# Designing a nanobody against ER membrane protein complex subunit 2

The target is ER membrane protein complex subunit 2 from Rotaria sp. Silwood1.

Target sequence, possibly a single domain of the protein: MQSTIEKLREYCETDYRSLHEVIKLWTNVLSKCDLSILGDEKWSVLEQVFKSSLLCSNSYIARECLQQLNKYFSKTSPASITLNTMYFEFIGEFDKAKQIISTLLNDNETDDI

Starting nanobody, numbered sequentially rather than by an antibody scheme: QVQLVESGGGLVQAGDSLRLSCAASGRTEHLYSMGWFRQAPGKERERVASIRTSDGSTDYADSVKGRFTISRDNAKRTLYLQMNTLKPEDTAVYYCAAEIVGDYYYWGQGTQVTVSS

Predicted structure:
């Protein structure tokens, strides 16, 4: 577990070649473990794997990570809105992505042009 | 885009059985789960049963455990709810639901189930 986490920290850079290795670490190690032992770092790991899986076009892993992230973040939080928007755009649900992001773009009702 | 159409609702007596069907069409490959919700007049919509698309695992509300069974036929793209030993408190509009992720759903139009005492 700890050596796997250290590898993931090294891959936090934007190195395209490391994306495949992040997916391997998830599949072989992290998905089989209780991530609660990581404490607060659990969320950073899930977010990293989620983003890497989108870049690798792995919708199954992305959805599994996002499902866990959604249990902990409020639907109205900027983090939740950002992650879910990325996923809906990835799967081509553009109308739902617009609906989600609109909660951050709420207008001031008194503004006129 | 996913479209869901429910059928099989109706009026029955307490103790009877009823089977609901939900036909799914469109792009279903991204769905995390499918399930049934119900809503009685003046009450909030509640989850009844769900089935996960990846492994077929099921989950039930406590009020229906042992009486209701969710199942699916992937070849027909159809979700079922077998409702046995119906009670008047089961009276509601039943909705088929398809979960994309994180409680974001596609919804059917609903089918009425009425259980008389």
């Amino acid at each position: 577990m700890q050596s796997t986490i250290e590898k993931l920290r090294e891959y936090c850079e934007t190195d395209y070649r490391s994306l495949h290795e992040v997916i391997k670490l998830w599949t072989n190690v992290l998905s089989k473990c209780d991530l609660s032992i990581l404490g607060d770092e659990k969320w950073s790991v899930l977010e990293q794997v989620f983003k890497s899986s989108l870049l690798c076009s792995n919708s199954y892993i992305a959805r599994e990570c996002l499902q866990q992230l959604n249990k902990y973040f409020s639907k109205t939080s900027p983090a939740s809105i950002t992650l879910n928007t990325m996923y809906f755009e990835f799967i081509g649900e553009f109308d739902k992505a617009k609906q989600i992001i609109s909660t951050l773009l709420n207008d001031n009702e008194t503004d006129d042009i | 885009q996913v479209q869901l159409v429910e059928s099989g609702g109706g009026l029955v007596q307490a103790g009877d059985s009823l089977r609901l069907s939900c036909a799914a069409s469109g792009r279903t490959e991204h769905l995390y789960s499918m399930g049934w919700f119900r809503q009685a007049p003046g009450k909030e919509r509640e989850r009844v049963a769900s089935i996960r698309t990846s492994d077929g695992s099921t989950d039930y509300a406590d009020s229906v455990k042992g009486r209701f069974t969710i199942s699916r036929d992937n070849a027909k793209r159809t979700l079922y709810l077998q409702m046995n030993t119906l009670k008047p408190e089961d009276t509601a509009v039943y909705y088929c639901a398809a979960e994309i992720v994180g409680d974001y759903y596609y919804w059917g139009q609903g089918t009425q189930v009425t259980v008389s005492s």

All structures and binding effects here are computed predictions, and experiments might show something different.

## Design 1: D103→N

Introducing D103→N is predicted to raise binding to the target. This residue in the binder's CDR3 hydrogen bonds through its backbone to K75, in a target loop, and keeps that bond when its carboxylate becomes a neutral amide.

The gains lie elsewhere. Binder R27 now hydrogen bonds to the backbone of target I91, and the backbones of binder G102 and Y105 bond to target N70 and K96, respectively. The replacement may help these particular loops settle against the target, although nothing at position 103 itself explains why. This design becomes the current lead.

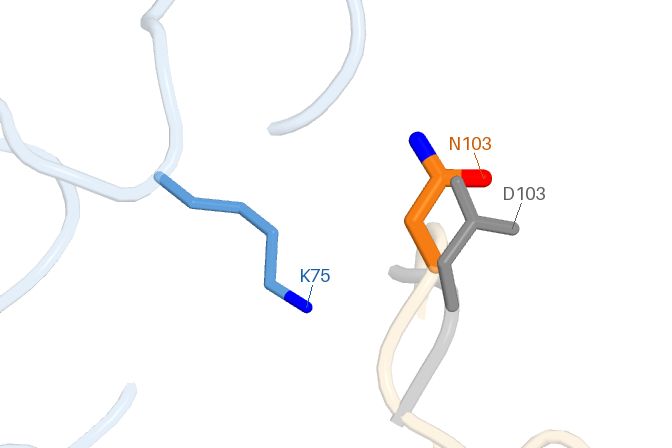
D103→N beside target K75, with the old side chain in gray, the new one in orange and the target in blue. These views use one predicted model apiece and draw its polar contacts as dashes; the text goes by what most predictions agree on, which may be fewer bonds.

## Design 2: Y105→V

Relative to the current lead, Y105→V greatly weakens the predicted association. The CDR3 tyrosine makes a backbone hydrogen bond to target K96, but with valine the nanobody cannot be placed reliably on the target. Valine has the same backbone groups, so the likely problem is indirect: a short, β-branched side chain may not support the loop shape that the aromatic ring does. Y105 stays.

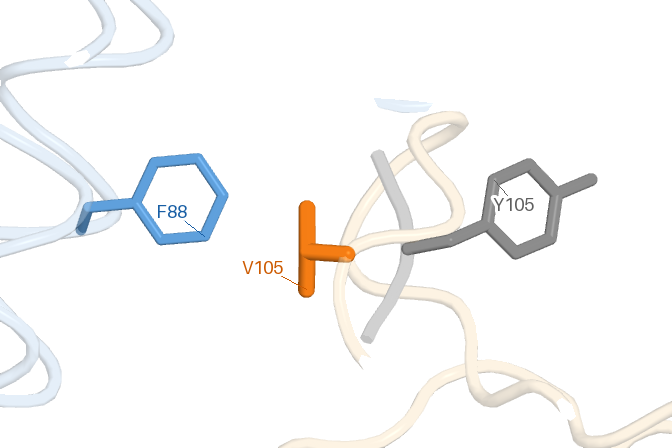
Y105→V, shown with target F88.

## Design 3: R27→Y

For R27→Y, predicted binding to the target is about steady. The arginine, in CDR1, hydrogen bonds to the backbone of target I91, whereas tyrosine finds no lasting contact. Binder H30 also comes off I91, while binder Y106 gains packing against target E93. The arginine's bond seems dispensable here, at least with another large residue in its place, but the current lead keeps R27.

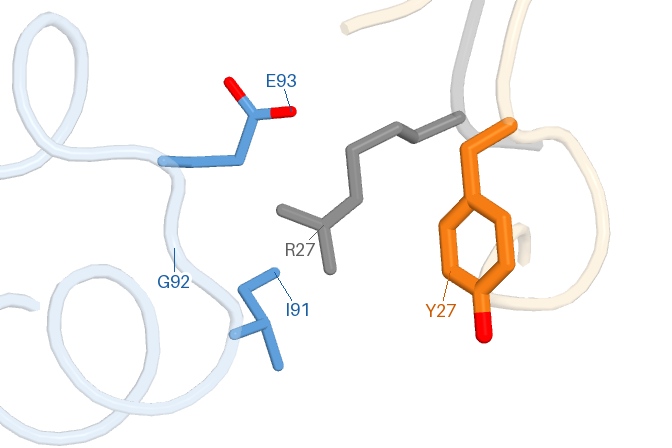
R27→Y next to target I91, G92 and E93.

## Design 4: Y104→R and Y105→I

Versus the current lead, the design with Y104→R and Y105→I is predicted to bind far worse. Binder Y104 normally lies against target K75, N84, F88, I100 and I113, and the Y105 backbone bonds to target K96. With both replaced, no dependable binding arrangement emerges.

Arginine probably suits this largely hydrophobic patch poorly, especially beside a lysine, and isoleucine may repeat the trouble seen with valine. Their effects cannot be separated, and neither is kept.

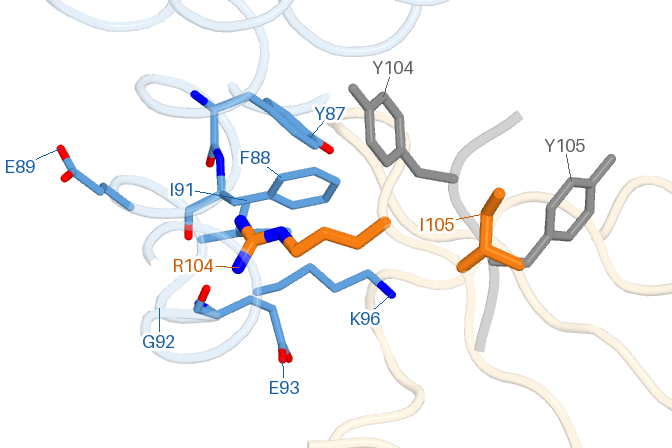
Y104→R and Y105→I laid onto the earlier design's pose, with target residues including Y87, F88, E93 and K96.

## Design 5: G102→Y

As far as binding the target goes, G102→Y is predicted to be highly beneficial. Glycine at this CDR3 position offers only backbone hydrogen bonds to target Q67 and N70. Tyrosine preserves them and lays its ring along Q67, N70 and K71 on the target helix. These residues have polar tips, but their methylene groups and flat amides make a good surface for an aromatic ring, which probably accounts for much of the gain.

Elsewhere, binder R27 gains packing against target G92 and a salt bridge to E93, while binder E99 loses its hydrogen bond to Q67. The current lead now carries Y102 and N103.

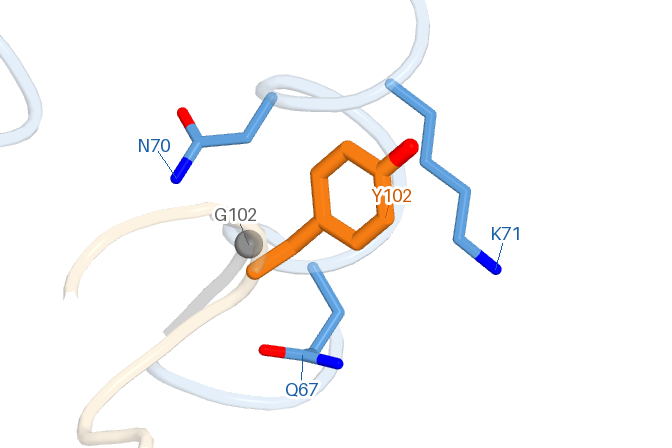
G102→Y alongside target Q67, N70 and K71.

## Design 6: V101→I and N103→D

Introducing V101→I with N103→D is expected to lower binding sharply. Locally, both CDR3 replacements look harmless. Isoleucine keeps the valine's contacts with target R63, L66, Q67 and F88 and also reaches Y87. Aspartate keeps the backbone bond to target K75, adding packing and a salt bridge to it.

However, binder H30 and Y102 lose their backbone bonds to target R63 and N70, respectively, and binder R27 leaves target G92. The pair may shift how the nanobody sits, though neither replacement can be blamed alone. Both are dropped.

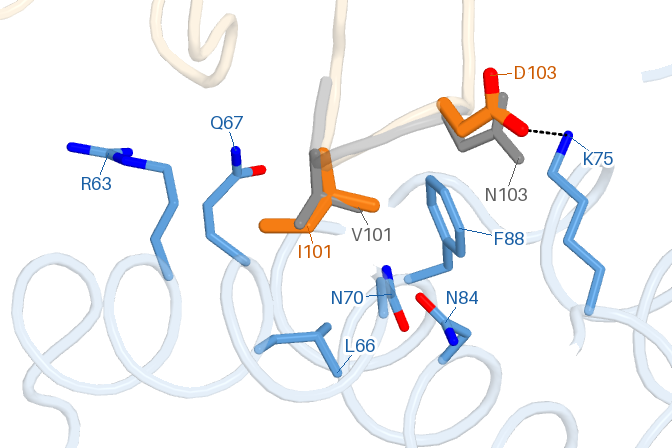
V101→I and N103→D among target R63, L66, Q67, N70, K75, N84 and F88.

## Design 7: E29→S

Relative to the current lead, E29→S weakens the modelled association a great deal. Neither residue at this CDR1 position holds a persistent contact with the target. Farther away, binder R27 loses its packing against target G92, as does binder V101 against target R63, while binder Y104 gains contact with target N70 and a hydrogen bond to N84.

These mixed changes do not explain so large a loss. The glutamate might matter for loop shape or overall charge, and it is retained.

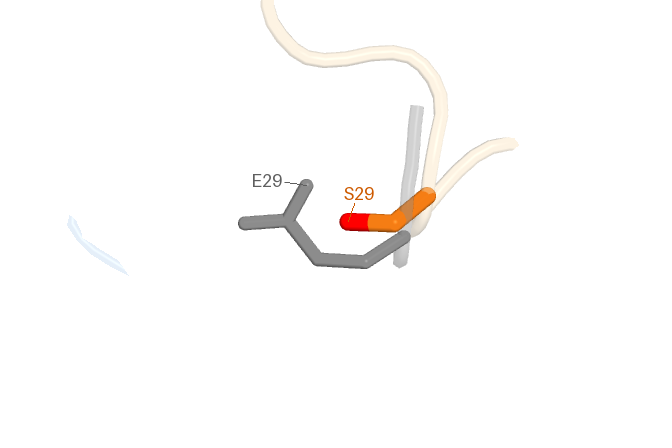
E29→S, with no target residue near enough to be drawn.

## Design 8: H30→I and Y104→F

For H30→I together with Y104→F, computed binding is higher. In CDR1, isoleucine keeps the histidine's backbone bond to target R63 but rests against E93 instead of I91. In CDR3, phenylalanine keeps the tyrosine's contacts with target K75, N84, F88, I100 and I113 and adds N70, suggesting that this patch has no need of the hydroxyl.

Binder Y105 gains a backbone-to-backbone hydrogen bond with target I113, and framework residue W107 meets target D112. Binder R27 gives up its hydrogen bond and packing with target G92 and leans on E93. The credit cannot be divided between the replacements, and both pass into the current lead.

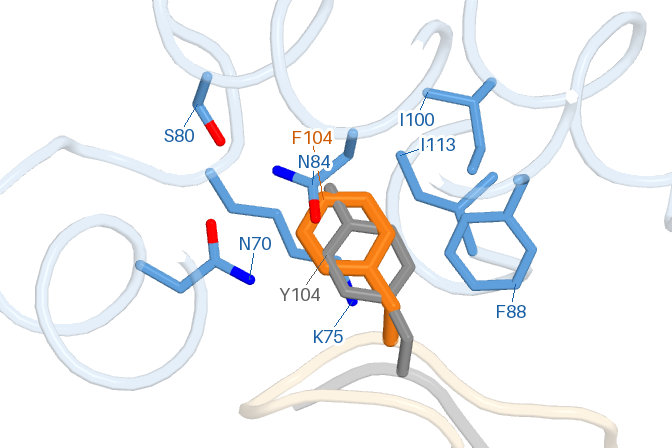
Y104→F with target N70, K75, S80, N84, F88, I100 and I113.

## Design 9: Y32→N and N103→D

Versus the current lead, the design with Y32→N and N103→D is predicted to bind about equally well. Y32, in CDR1, lies against target R63 and Q67, which the shorter asparagine only grazes. Aspartate at 103 maintains the backbone bond to target K75. Unless the two effects cancel, the ring at 32 contributes little. The current lead is unchanged.

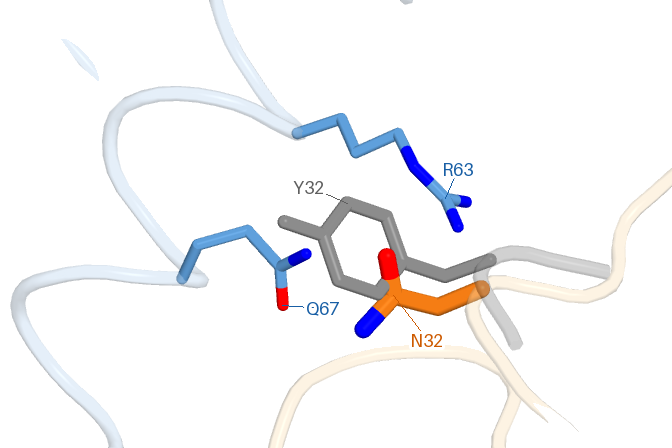
Y32→N near target R63 and Q67.

## Design 10: Y32→T

As far as predicted binding goes, Y32→T is roughly neutral. Threonine hardly reaches target R63 and Q67, where the tyrosine packs. Binder I30 also loses its backbone bond to R63, and binder V101 its contact with Q67. Since all this costs so little, the packing of Y32 looks peripheral. With no gain from the replacement, tyrosine stays.

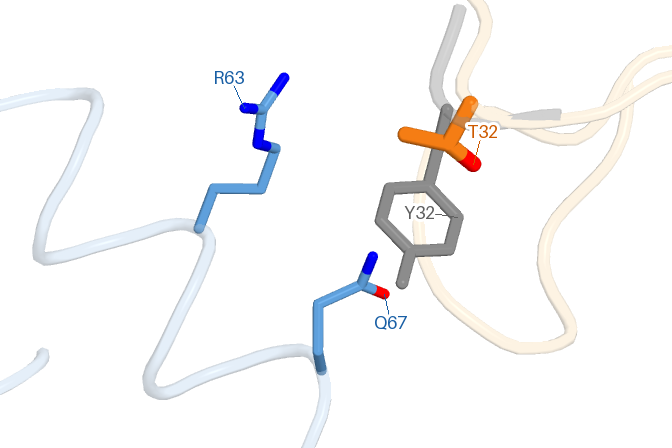
Y32→T beside target R63 and Q67.

## Design 11: V101→I

Introducing V101→I alone is expected to leave binding essentially intact. Isoleucine touches the same target residues as valine: R63, L66, Q67, Y87 and F88. Binder Y32 comes away from R63 and Q67, and binder I30 loses its backbone bond to R63.

This hydrophobic site apparently accepts an extra carbon without rewarding it. The large loss in design 6 may therefore reflect the pairing with D103, or the earlier sequence around it. V101 is kept.

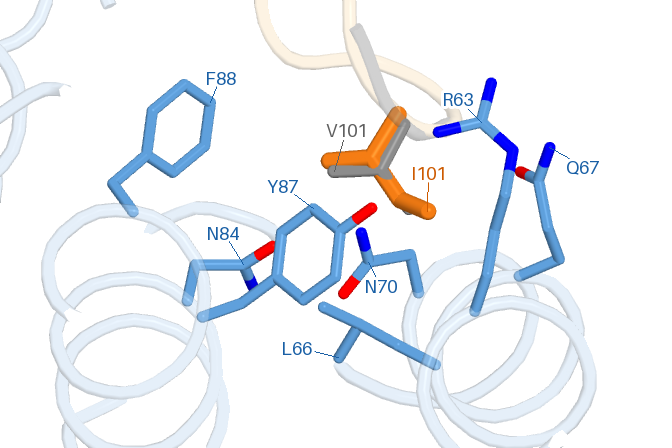
V101→I among target R63, L66, Q67, N70, N84, Y87 and F88.

## Design 12: N103→D

Relative to the current lead, N103→D does not appreciably alter the predicted association. Either residue makes the backbone hydrogen bond to target K75, and the other contacts hold. This reverses the replacement that helps in design 1, so the advantage of asparagine seems to depend on context. Perhaps the loop is now held well enough by its neighbours. The current lead retains N103.

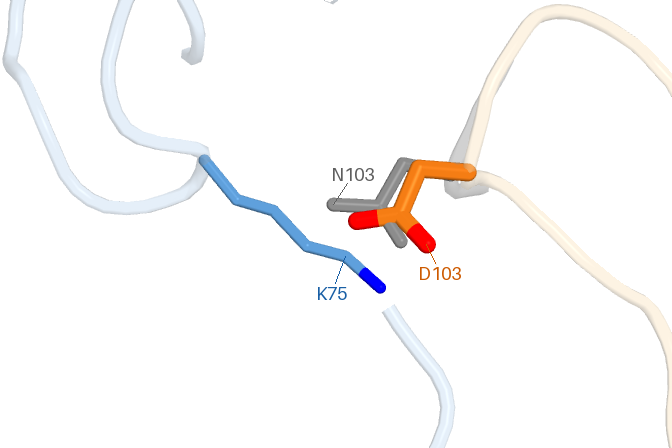
N103→D next to target K75.

## Design 13: V101→T

For V101→T, predicted binding is much lower. Valine sits against target L66, Y87 and F88, together with R63 and Q67, whereas the threonine design has no trustworthy placement on the target.

The two side chains are nearly the same shape, with a hydroxyl standing in for a methyl group. Because isoleucine is tolerated in this same background, polarity is the likely cause: burying a hydroxyl strips it of water without necessarily offering a new partner. The replacement is discarded.

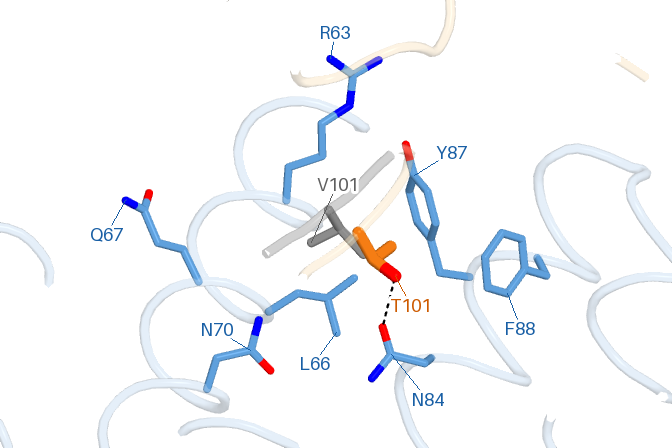
V101→T with target R63, L66, Q67, N70, N84, Y87 and F88.

## Design 14: Y32→N

Versus the current lead, the design with Y32→N alone is modelled to bind about as well. Asparagine again only brushes target R63 and Q67. Binder R27 loses packing with target E93, binder I30 its backbone bond to R63, and binder V101 its contact with Q67. This supports the reading that position 32 tolerates small polar residues, with no help needed from D103. The current lead stands.

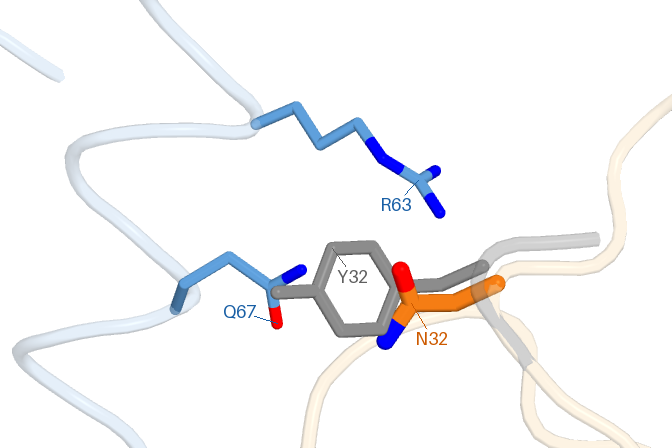
Y32→N, shown with target R63 and Q67.

## Design 15: L31→A

As far as binding the target goes, L31→A is predicted to be about neutral. This CDR1 leucine makes only glancing contact with target R63, and the same is true of alanine. Trimming the side chain disturbs no other contact, so its bulk appears to do little for the interface. L31 remains.

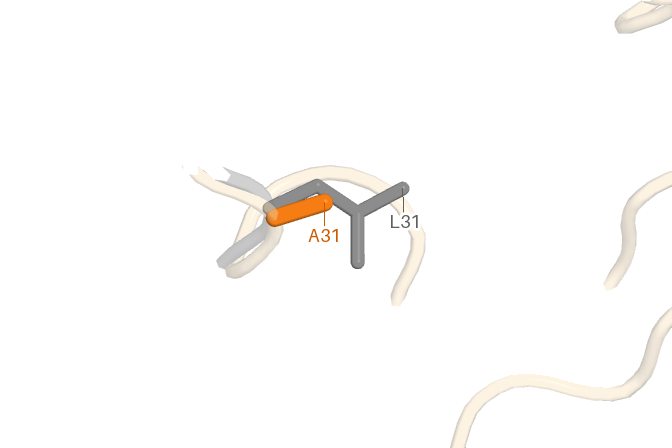
L31→A, with no target residue close enough to appear.

## Design 16: Y105→N

Introducing Y105→N is predicted to lower binding severely. The backbone of Y105 bonds to target K96 and to the backbone of target I113, but with asparagine the complex has no well-defined arrangement.

A small polar residue thus fares as poorly as the small hydrophobic one in design 2. The shared loss is the large aromatic side chain, which may brace CDR3 so that its backbone meets the target. Tyrosine is retained.

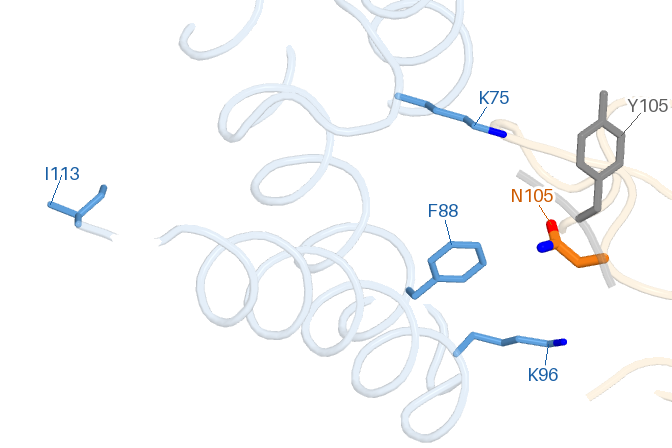
Y105→N with target K75, F88, K96 and I113.

## Design 17: R27→G

Relative to the current lead, R27→G greatly weakens the computed association. The arginine hydrogen bonds to the backbone of target I91, and both lies against E93 and forms a salt bridge with it. With glycine, the nanobody's position becomes uncertain.

The lost charge may matter, but tyrosine is tolerated in design 3, before that salt bridge appears. Glycine also removes all side-chain bulk and could loosen CDR1, an explanation that fits both results. R27 stays.

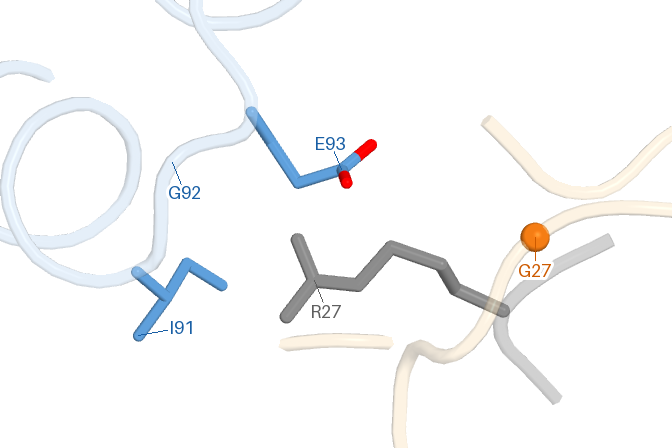
R27→G laid onto the earlier design's pose, beside target I91, G92 and E93.

## Design 18: Y102→E and F104→V

For Y102→E with F104→V, predicted binding is far lower. In the current lead, Y102 covers target Q67, N70 and K71, while F104 occupies the patch around target F88, I100 and I113. Without these rings, no convincing complex is found. Glutamate offers little flat surface and valine is probably too short to span the patch, though the share of each is unknown. Neither is carried forward.

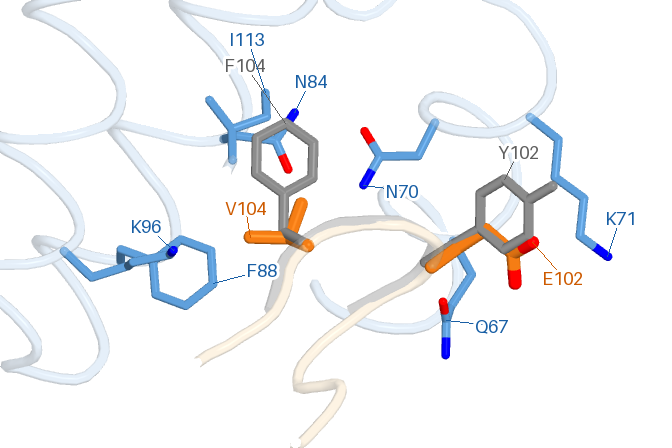
Y102→E and F104→V with target Q67, N70, K71, N84, F88, K96 and I113.

## Design 19: L31→W and Y102→E

Versus the current lead, the design with L31→W and Y102→E is predicted to bind much worse. Tryptophan makes no sustained contact where leucine skims target R63. Glutamate keeps the backbone bond to target N70 and the packing against K71, but loses the bond to Q67 and the packing against Q67 and N70.

Binder N103 gains a hydrogen bond to the N70 backbone. Across the interface, though, binder Q1 loses its backbone bond to target E93, and binder R27 loses its bond to target I91 and its packing against E93. The missing ring at 102 is a plausible cause, given design 5, but the bulky tryptophan could also disturb CDR1. Both replacements are dropped.

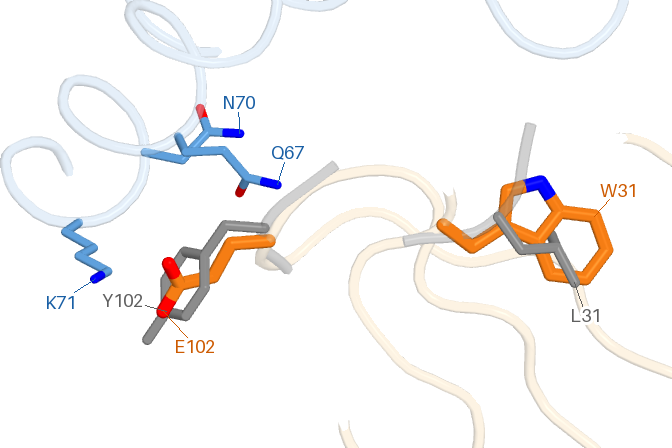
L31→W and Y102→E, shown with target Q67, N70 and K71.

## The final design and what the target favors

The best design overall is design 8, which carries H30→I, G102→Y, D103→N and Y104→F. It is predicted to bind far better than the starting nanobody, and its interface is modelled with confidence.

Final sequence: QVQLVESGGGLVQAGDSLRLSCAASGRTEILYSMGWFRQAPGKERERVASIRTSDGSTDYADSVKGRFTISRDNAKRTLYLQMNTLKPEDTAVYYCAAEIVYNFYYWGQGTQVTVSS

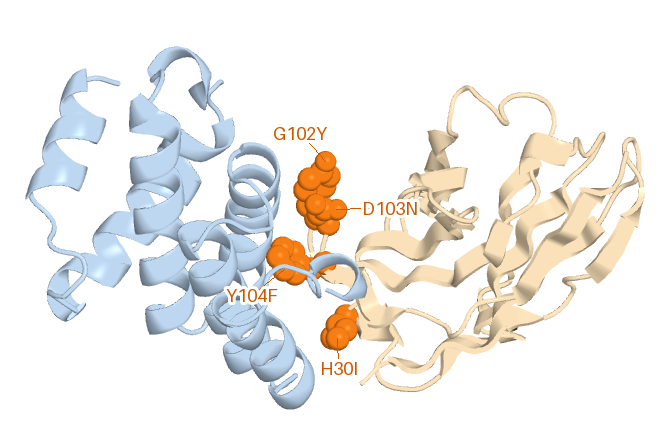
The whole final complex, with the target in pale blue, the binder in pale orange and the side chains that differ from the start as orange spheres.

The predictions favor an interface carried by hydrophobic and aromatic residues in CDR3. Binder position 101 suits a compact aliphatic side chain against target L66, Y87 and F88. Position 102 favors tyrosine along target Q67, N70 and K71, the clearest gain from a single replacement. Position 104 suits an aromatic ring against target F88, I100 and I113, although it is only ever changed alongside another residue. Position 105 favors tyrosine even though its hydrogen bonds come from the backbone.

In CDR1, the predictions favor a large residue at 27, where arginine engages target I91 and E93, and glutamate over serine at 29 despite its lack of steady contact. Isoleucine at 30 is favored in company with F104. There is more freedom at 31, which accepts alanine, and at 32, which accepts threonine or asparagine. At 103, asparagine is the safer choice, although aspartate is tolerated in the final sequence.

The changes to avoid, on these predictions, are a polar side chain at 101, glycine at 27, serine at 29, the pairing of I101 with D103, and loss of the aromatic rings at 102, 104 and 105.